The target was a bacterial carrier domain-containing protein, and the sequence used here may be just one domain of it. Its site was a largely helical surface, where exposed phenylalanines and leucines lay beside a cluster of acidic side chains.

Target sequence: MNVYQATVLFRRVLENPQVTAESDFFHAGGDSLLATRVLSAVAREYGVELTFEDFLLAPTPAALASTVTGGPR

The starting binder, an antibody Fv: VH: EVQLVQSGAEVKKPGSSVKVSCKASGGTFRKDYVSWVRQAPGQGLEWMGVISLNTGLTNYAQKFQGRVTITADESTSTAYMELSSLRSEDTAVYYCARRVYDPGLRAVTYWGQGTLVTVSS VL: NFMLTQPHSVSESPGKTVTISCTRSSGSERLLGLQWYQQRPGSAPTTVIYEGSKRPSGVPDRFSGSIDSSSNSASLTISGLKTEDEADYYCQSIDLSARRNVFGGGTKLTVL

This is the structural model for those sequences.
Amino acid sequence: MNVYQATVLFRRVLENPQVTAESDFFHAGGDSLLATRVLSAVAREYGVELTFEDFLLAPTPAALASTVTGGPR
Amino acid sequence: EVQLVQSGAEVKKPGSSVKVSCKASGGTFRKDYVSWVRQAPGQGLEWMGVISLNTGLTNYAQKFQGRVTITADESTSTAYMELSSLRSEDTAVYYCARRVYDPGLRAVTYWGQGTLVTVSS
Amino acid sequence: NFMLTQPHSVSESPGKTVTISCTRSSGSERLLGLQWYQQRPGSAPTTVIYEGSKRPSGVPDRFSGSIDSSSNSASLTISGLKTEDEADYYCQSIDLSARRNVFGGGTKLTVL
């Protein structure tokens, strides 16, 4: 997963086209249910199982992309 | 099996710093989180902060922001917590807690034995 | 920021059942990453429930956990109480929006 893919994922889940690579998920309209949808989408689309602790530490698209090292093939 | 062994008890003066170590064994160190939690005498558990061993990202409780630094050394499987500008109210048992990410162990928290830090005077 | 509220103490006789509550002080979202810890006097905490309802290996099946899906609370239930169950019990959850972990205030269980 790269930063652009993470940003698109956040925009999709939050229904917020103004999300940037540095937007905080919760400041951009996120909640814990929507965070669960992000984690599920990452697992489904990139095969990486993230936890809520990962999301606590990585709440921006840039930070999430860094956490999901290696991206999809 | 997951095990966490912490450094020994310390007696410190006000204004000094303490650095507590937490050596981990078992599980995949790189995919884990280490939290630091303290317990003052007769009190409950208080979260201080967390480090991702995968990314090195940290986050600290607001109360400790600016005084706590959490680090990790993958080569020795050891996490560290340093607390500066010590006060008498920092007297507590300091625990490391590791959330293990391996299959069958995911999300289970394992605790170190605790390190008593006494700040006297 | 929310707090987790637990009763300060509970007591019950050996062989009976006790339930310890853990309630989020604000908001209506489901408790995330919920864990329960047992701490005997002079000892480090140990995990008795993780992910709200799962038991680690070696924890007796008389320990059970639940999360109320219609509210912001969780429960630890201990059946067939034994004197060795006398301890302090803490719940923990994740406050994602505040980027922190939250502990309950703890519950002292007395087995009389």

Numbering ran sequentially along each chain and followed no antibody scheme. Every structure and outcome here was a computed view of the interface, with nothing measured in a laboratory.

At the start, the light chain covered target Phe26, Phe52 and Leu56. The heavy chain gathered around target Leu57 and met the target's acidic Glu49, Glu53 and Asp54. Each step was built on the best design so far, the incumbent.

## Step 1: Proline in CDR-L3

Light L96P, when placed in the incumbent, shifted predicted binding unfavorably. Light Leu96 had nestled among target Phe26, Phe52, Phe55 and Leu56, and the variant could not be placed with confidence. Proline reaches less far and constrains the backbone, so it probably filled this greasy patch poorly. The starting design stayed.

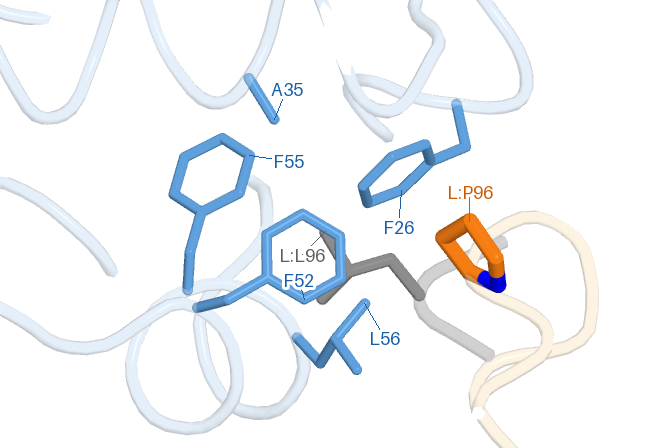
Light L96P is shown with the old side chain gray, the new one orange, and target residues including Phe26, Phe52 and Leu56 blue. These views use one predicted model apiece and draw its polar contacts as dashes; only those that persist from model to model count as bonds in the text.

## Step 2: Around target Phe52

Heavy T55R with light G33T/I94V/L96I yielded a binder predicted to be much looser. Light Ile94 and Leu96 had rested on target Phe52, light Gly33 had grazed it, and heavy Thr55 had brushed target Thr67. No reliable pose emerged. Reshaping three neighbors of one ring may have spoiled the fit, but no single edit could be blamed.

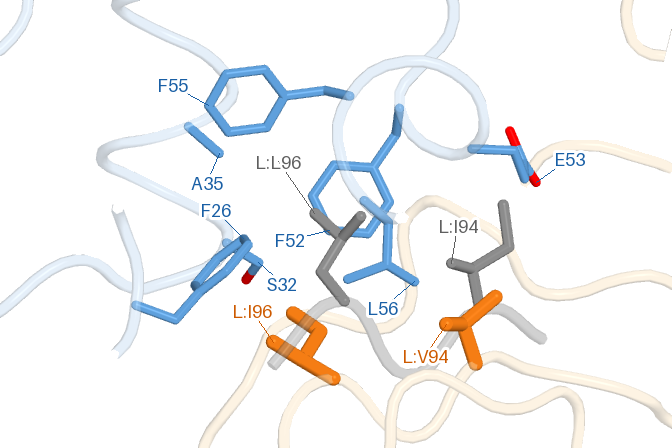
Light L96I/I94V is shown near target Phe26, Phe52 and Leu56.

## Step 3: Tyrosines in CDR-L1

Let's talk about heavy N54L with light E29Y/L32Y/L96M. It hurt predicted binding badly. Light Glu29 had hydrogen-bonded to target Ser32, both light leucines had lain against target Phe52, and heavy Asn54 had only skimmed target Thr67. The tyrosines may have crowded this edge, though without a trustworthy pose that remained a guess.

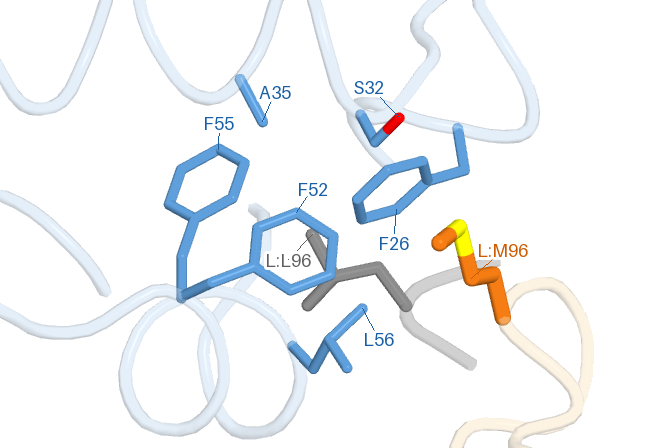
Light L96M is shown among target Phe26, Phe52, Phe55 and Leu56.

## Step 4: Around target Leu56 and Leu57

With heavy V50I/L57Y and light S97V/R99N, binding was expected to fall far below the incumbent's. Heavy Val50 and Leu57 had both contacted target Leu57, while light Ser97 had met target Phe26. Light Arg99 had lain along target Leu56 and Pro59, hydrogen-bonding to the backbone of the former. The variant found no dependable placement, and the four effects could not be separated.

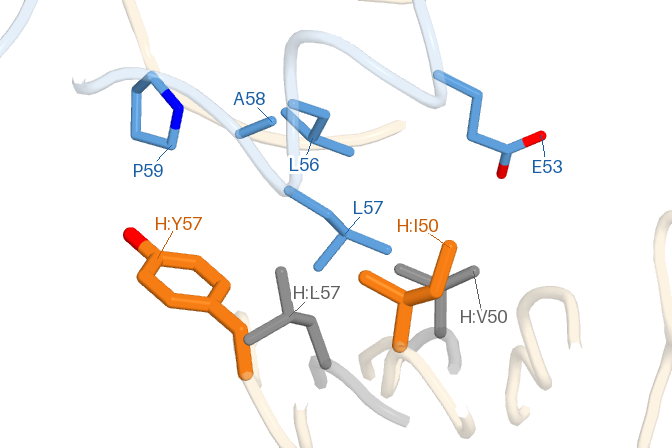
Heavy V50I/L57Y is shown beside target Leu56, Leu57 and Pro59.

## Step 5: Glycines in the third loops

The computed comparison of heavy T55A/L57I/R106G plus light L96G with the incumbent was strongly negative for binding. The glycines removed heavy Arg106, which had formed a salt bridge with target Glu49, and light Leu96 from the aromatic patch. Lost side chains and floppier loops were plausible causes, although the new complex was too uncertain to read.

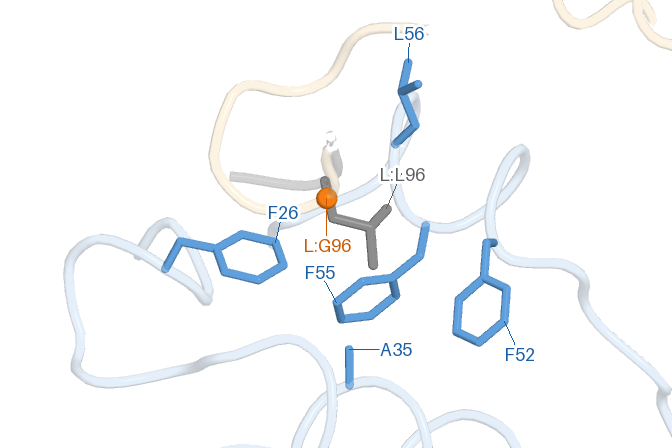
Light L96G, laid onto the earlier design's pose, is shown near target Phe26, Phe52 and Leu56.

## Step 6: Aromatic rings in CDR-L3

Heavy Y33H/T58L and light L96F/N101Y, when placed in the incumbent, left predicted binding about where it was. In a shifted pose, light Phe96 spread over the aromatic patch and reached target Asp31, Ser32 and Ala35. Light Tyr101 kept the hydrogen bond to target Glu53 and added packing. However, heavy His33 lacked the tyrosine's bond to target Asp54, and light Glu29 and Arg99 lost hydrogen bonds too. Gains and losses may have cancelled, and the edits were not kept.

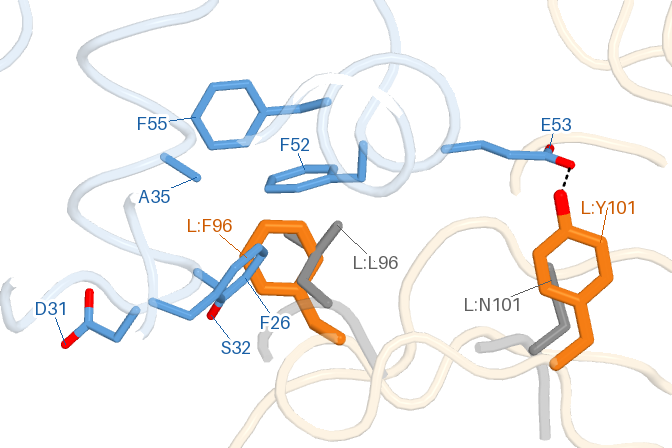
Light L96F/N101Y is shown with target Phe26, Phe52 and Glu53.

## Step 7: Light position 99

Light R99I, applied to this binder, yielded a far looser one in the prediction, with no credible pose. Isoleucine is hydrophobic, but its side chain cannot donate a hydrogen bond to the backbone of target Leu56. Arginine's combination of reach and a polar tip probably mattered, which also fitted the result with the shorter asparagine in step 4.

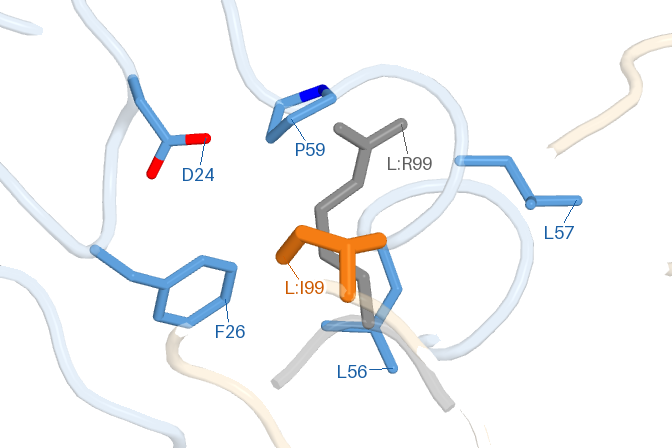
Light R99I is shown near target Asp24, Leu56 and Pro59.

## Step 8: Light position 32

Now consider light L32S. It hurt modelled binding severely. In CDR-L1, Leu32 had covered target Ser32 and Phe52, and with serine the binder could not be confidently positioned. A small polar group presumably made a poor cover for the phenylalanine ring.

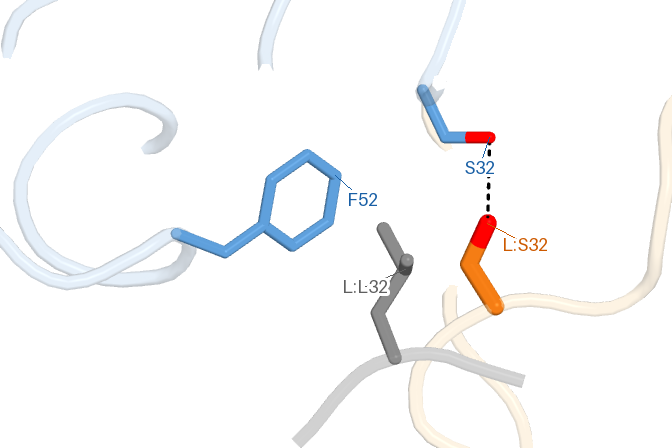
Light L32S is shown with target Ser32 and Phe52.

## Step 9: Heavy position 101

With heavy Y101N, binding was expected to stay level with the incumbent's. This CDR-H3 tyrosine had only grazed target Glu49, and asparagine made no lasting contact. In this pose there was apparently little to lose, and the tyrosine stayed.

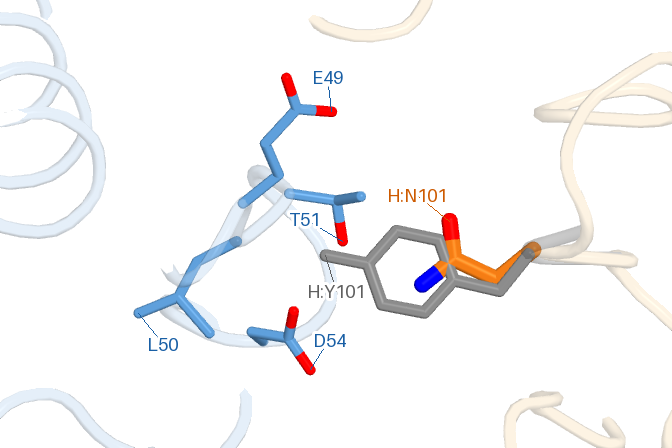
Heavy Y101N is shown near target Glu49, Thr51 and Asp54.

## Step 10: Tyrosines on both chains

Computed against the incumbent, heavy L57Y/N59Y/R106Q with light E29Y came out strongly negative for binding. Two large rings entered CDR-H2 beside target Leu57, glutamine removed the charge that had paired with target Glu49, and the light glutamate bonded to target Ser32 was replaced. No pose was firm enough to show which mattered.

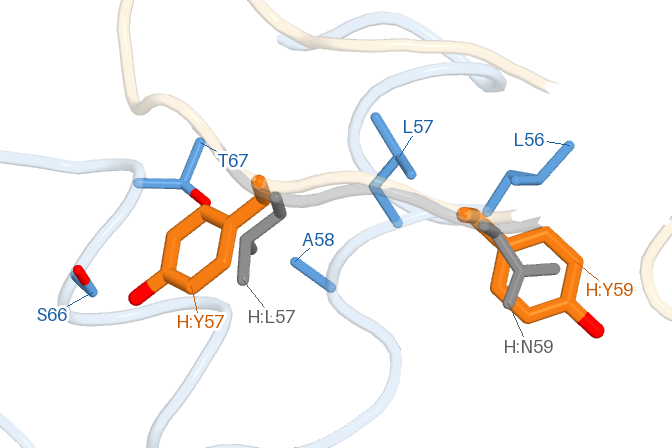
Heavy L57Y/N59Y, laid onto the earlier design's pose, is shown near target Leu56, Leu57 and Thr67.

## Step 11: Light position 97

Light S97M, when placed in the incumbent, left predicted binding essentially unchanged. Methionine leaned on target Phe26 as serine had, while light Arg99 lost its packing against target Leu56. The extra hydrophobic length brought no evident benefit and was not adopted.

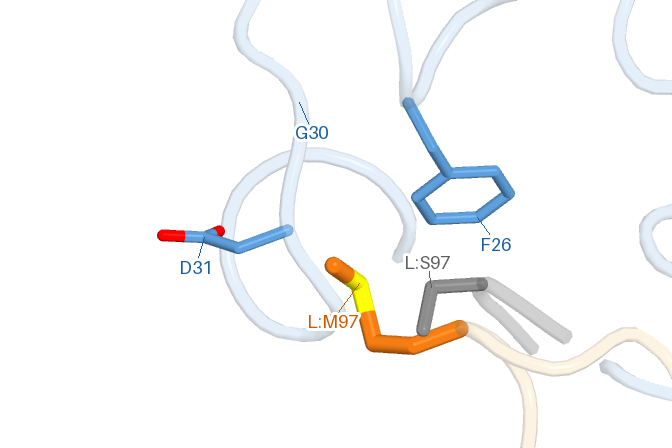
Light S97M is shown beside target Phe26, Gly30 and Asp31.

## Step 12: Lysine in CDR-H1

Heavy Y33K/I51V/Y101F with light L32F yielded a binder predicted to be looser. Heavy Lys33 kept the tyrosine's packing and formed a salt bridge with target Asp54, and light Phe32 still covered target Ser32 and Phe52. The other two edits gave up only glancing contacts. The contacts did not explain the decline, and the starting design remained the incumbent.

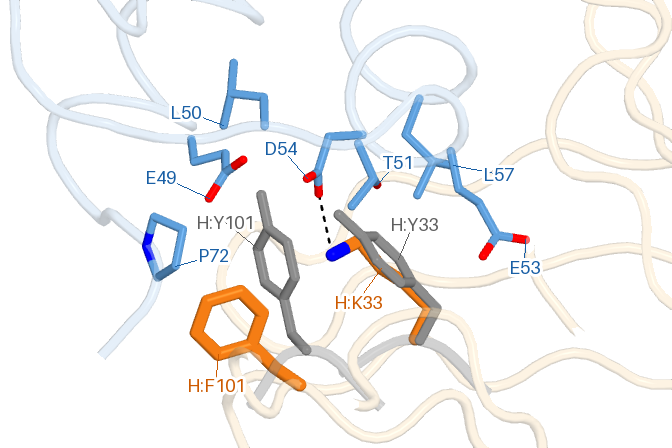
Heavy Y33K/Y101F is shown with target Glu49, Glu53, Asp54 and Leu57.

## Step 13: Heavy position 58

Let's turn to heavy T58I. It helped predicted binding. This CDR-H2 position only brushed target Leu57 before and after, but the pose moved. Heavy Lys31 gained a salt bridge with target Asp54, heavy Tyr101 a hydrogen bond to target Glu53, and heavy Leu105 packing against target Glu49.

In exchange, heavy Tyr33 stopped packing against target Asp54, light Ile94 came off target Phe52, and light Asn101 lost its bond to target Glu53. The benefit therefore seemed indirect, coming from a reseating of the heavy loops on the acidic patch. This variant became the incumbent.

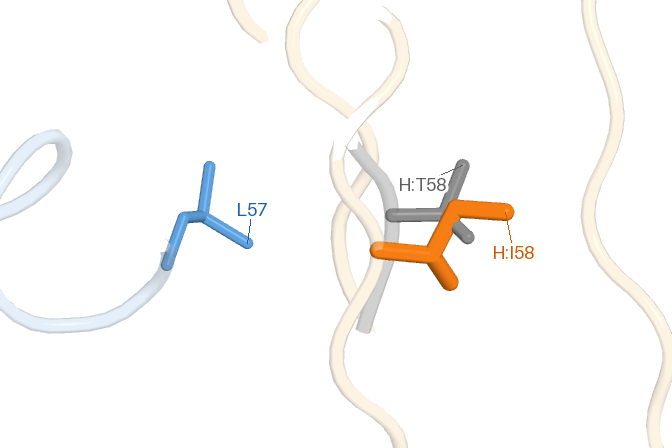
Heavy T58I is shown beside target Leu57.

## Step 14: Position 58 and both third loops

With heavy I58T/L105P and light S97I/R100Q, binding was expected to drop far below the new incumbent's. The pose shifted again, heavy Pro105 lost the contact with target Glu49, and the bridge from heavy Lys31 to target Asp54 disappeared. Heavy Leu57 also came off target Leu57, while the edited light positions kept their contacts. Undoing step 13 may have contributed, but its share was not isolated.

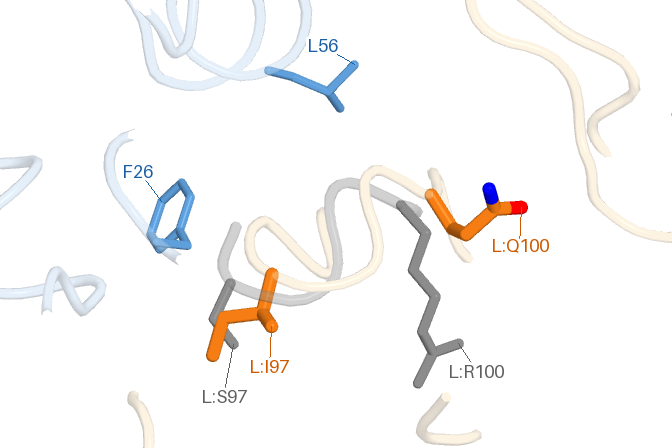
Light S97I/R100Q is shown with target Phe26 and Leu56.

## Step 15: Light position 33

The computed outcome for light G33S against the incumbent was negative for binding. Serine just reached target Phe52, and light Ile94 regained that ring. Across the interface, however, heavy Lys31 lost its bridge to target Asp54, heavy Tyr33 its hydrogen bond to target Thr51, and heavy Arg99 its packing against target Glu53. Even this small addition may have nudged the heavy loops out of register, so glycine stayed.

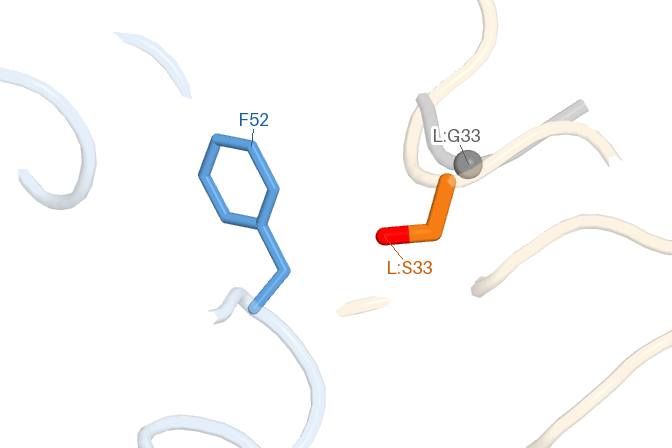
Light G33S is shown next to target Phe52.

## Step 16: Light position 101 and the periphery

Heavy R30T/I58S and light K54N/N101Y, when placed in the incumbent, shifted predicted binding favorably. Light Asn101 had by then only grazed target Leu56, whereas tyrosine lay against target Leu56 and Glu53 and hydrogen-bonded to the glutamate. Light Glu29 gained a bond to the backbone of target Ser32, though heavy Val50 and Arg99 lost some packing.

Heavy position 30 and light position 54 made no stable contact, and heavy Ser58 still only brushed target Leu57. A ring with a polar tip suited this border between greasy and acidic surfaces, making the tyrosine a plausible contributor, but it was never tested alone. All four edits were carried forward.

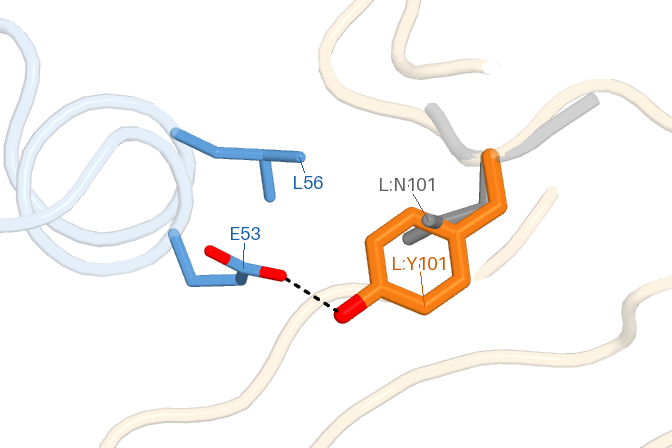
Light N101Y is shown with target Glu53 and Leu56.

## Step 17: The first loop of each chain

Heavy T30S/K31R/Y33A with light R30E yielded a binder predicted to be about equivalent to the incumbent. Heavy Arg31 paired with target Glu49, where lysine had paired with target Asp54. Heavy Ala33 lost the tyrosine's hydrogen bonds, but heavy Ser52 and Asn54 now bonded to target Asp54, perhaps compensating. Light Arg99 and Tyr101 each lost an interaction with target Leu56. These edits were not kept.

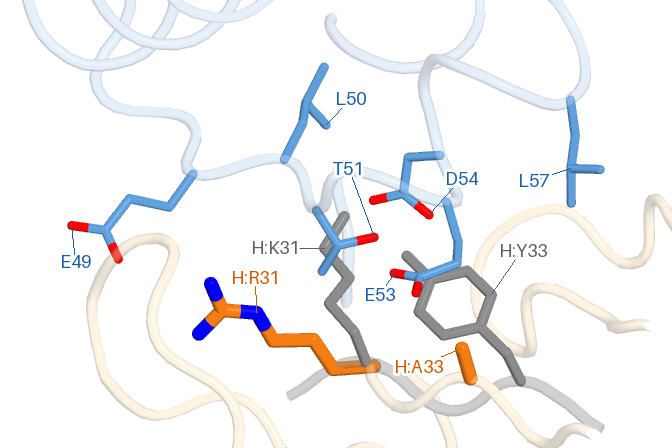
Heavy K31R/Y33A is shown near target Glu49, Thr51, Glu53 and Asp54.

## What the target wanted

The best design came from step 16 and differed from the start by heavy R30T/T58S and light K54N/N101Y. It was predicted to bind far better than the starting design, with moderate confidence in the modelled interface.

Its sequence: VH: EVQLVQSGAEVKKPGSSVKVSCKASGGTFTKDYVSWVRQAPGQGLEWMGVISLNTGLSNYAQKFQGRVTITADESTSTAYMELSSLRSEDTAVYYCARRVYDPGLRAVTYWGQGTLVTVSS VL: NFMLTQPHSVSESPGKTVTISCTRSSGSERLLGLQWYQQRPGSAPTTVIYEGSNRPSGVPDRFSGSIDSSSNSASLTISGLKTEDEADYYCQSIDLSARRYVFGGGTKLTVL

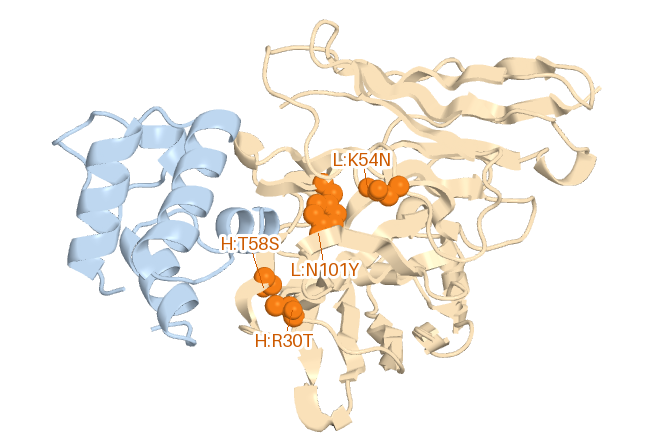
The whole final complex is shown with the target pale blue, the binder pale orange, and side chains that differ from the start as orange spheres.

Over target Phe26 and Phe52, the predictions favored hydrophobic cover from light Leu96, with light Leu32 helping on the latter ring. Phenylalanine at light 96 was tolerated in one combination. At target Leu56 they favored the long hydrogen-bond donor light Arg99, joined by light Tyr101, which also reached target Glu53.

On the acidic side, they favored well-placed positive charges and donors: heavy Lys31 at target Asp54, heavy Arg99 and Tyr101 at target Glu53, and heavy Tyr33 at target Thr51 and Asp54, although that tyrosine could be replaced in some combinations. Heavy Leu57 and Leu105 added packing against target Leu57 and Glu49, respectively.

The predictions argued against proline at light 96, serine at light 32 or 33, and isoleucine at light 99. Tyrosine at heavy 57 or light 29 also fared poorly, though each was tried only alongside other edits. Overall, they favored keeping the light chain's hydrophobic cover intact while the heavy loops settled on the acids, a fit that even a marginal position such as heavy 58 could alter.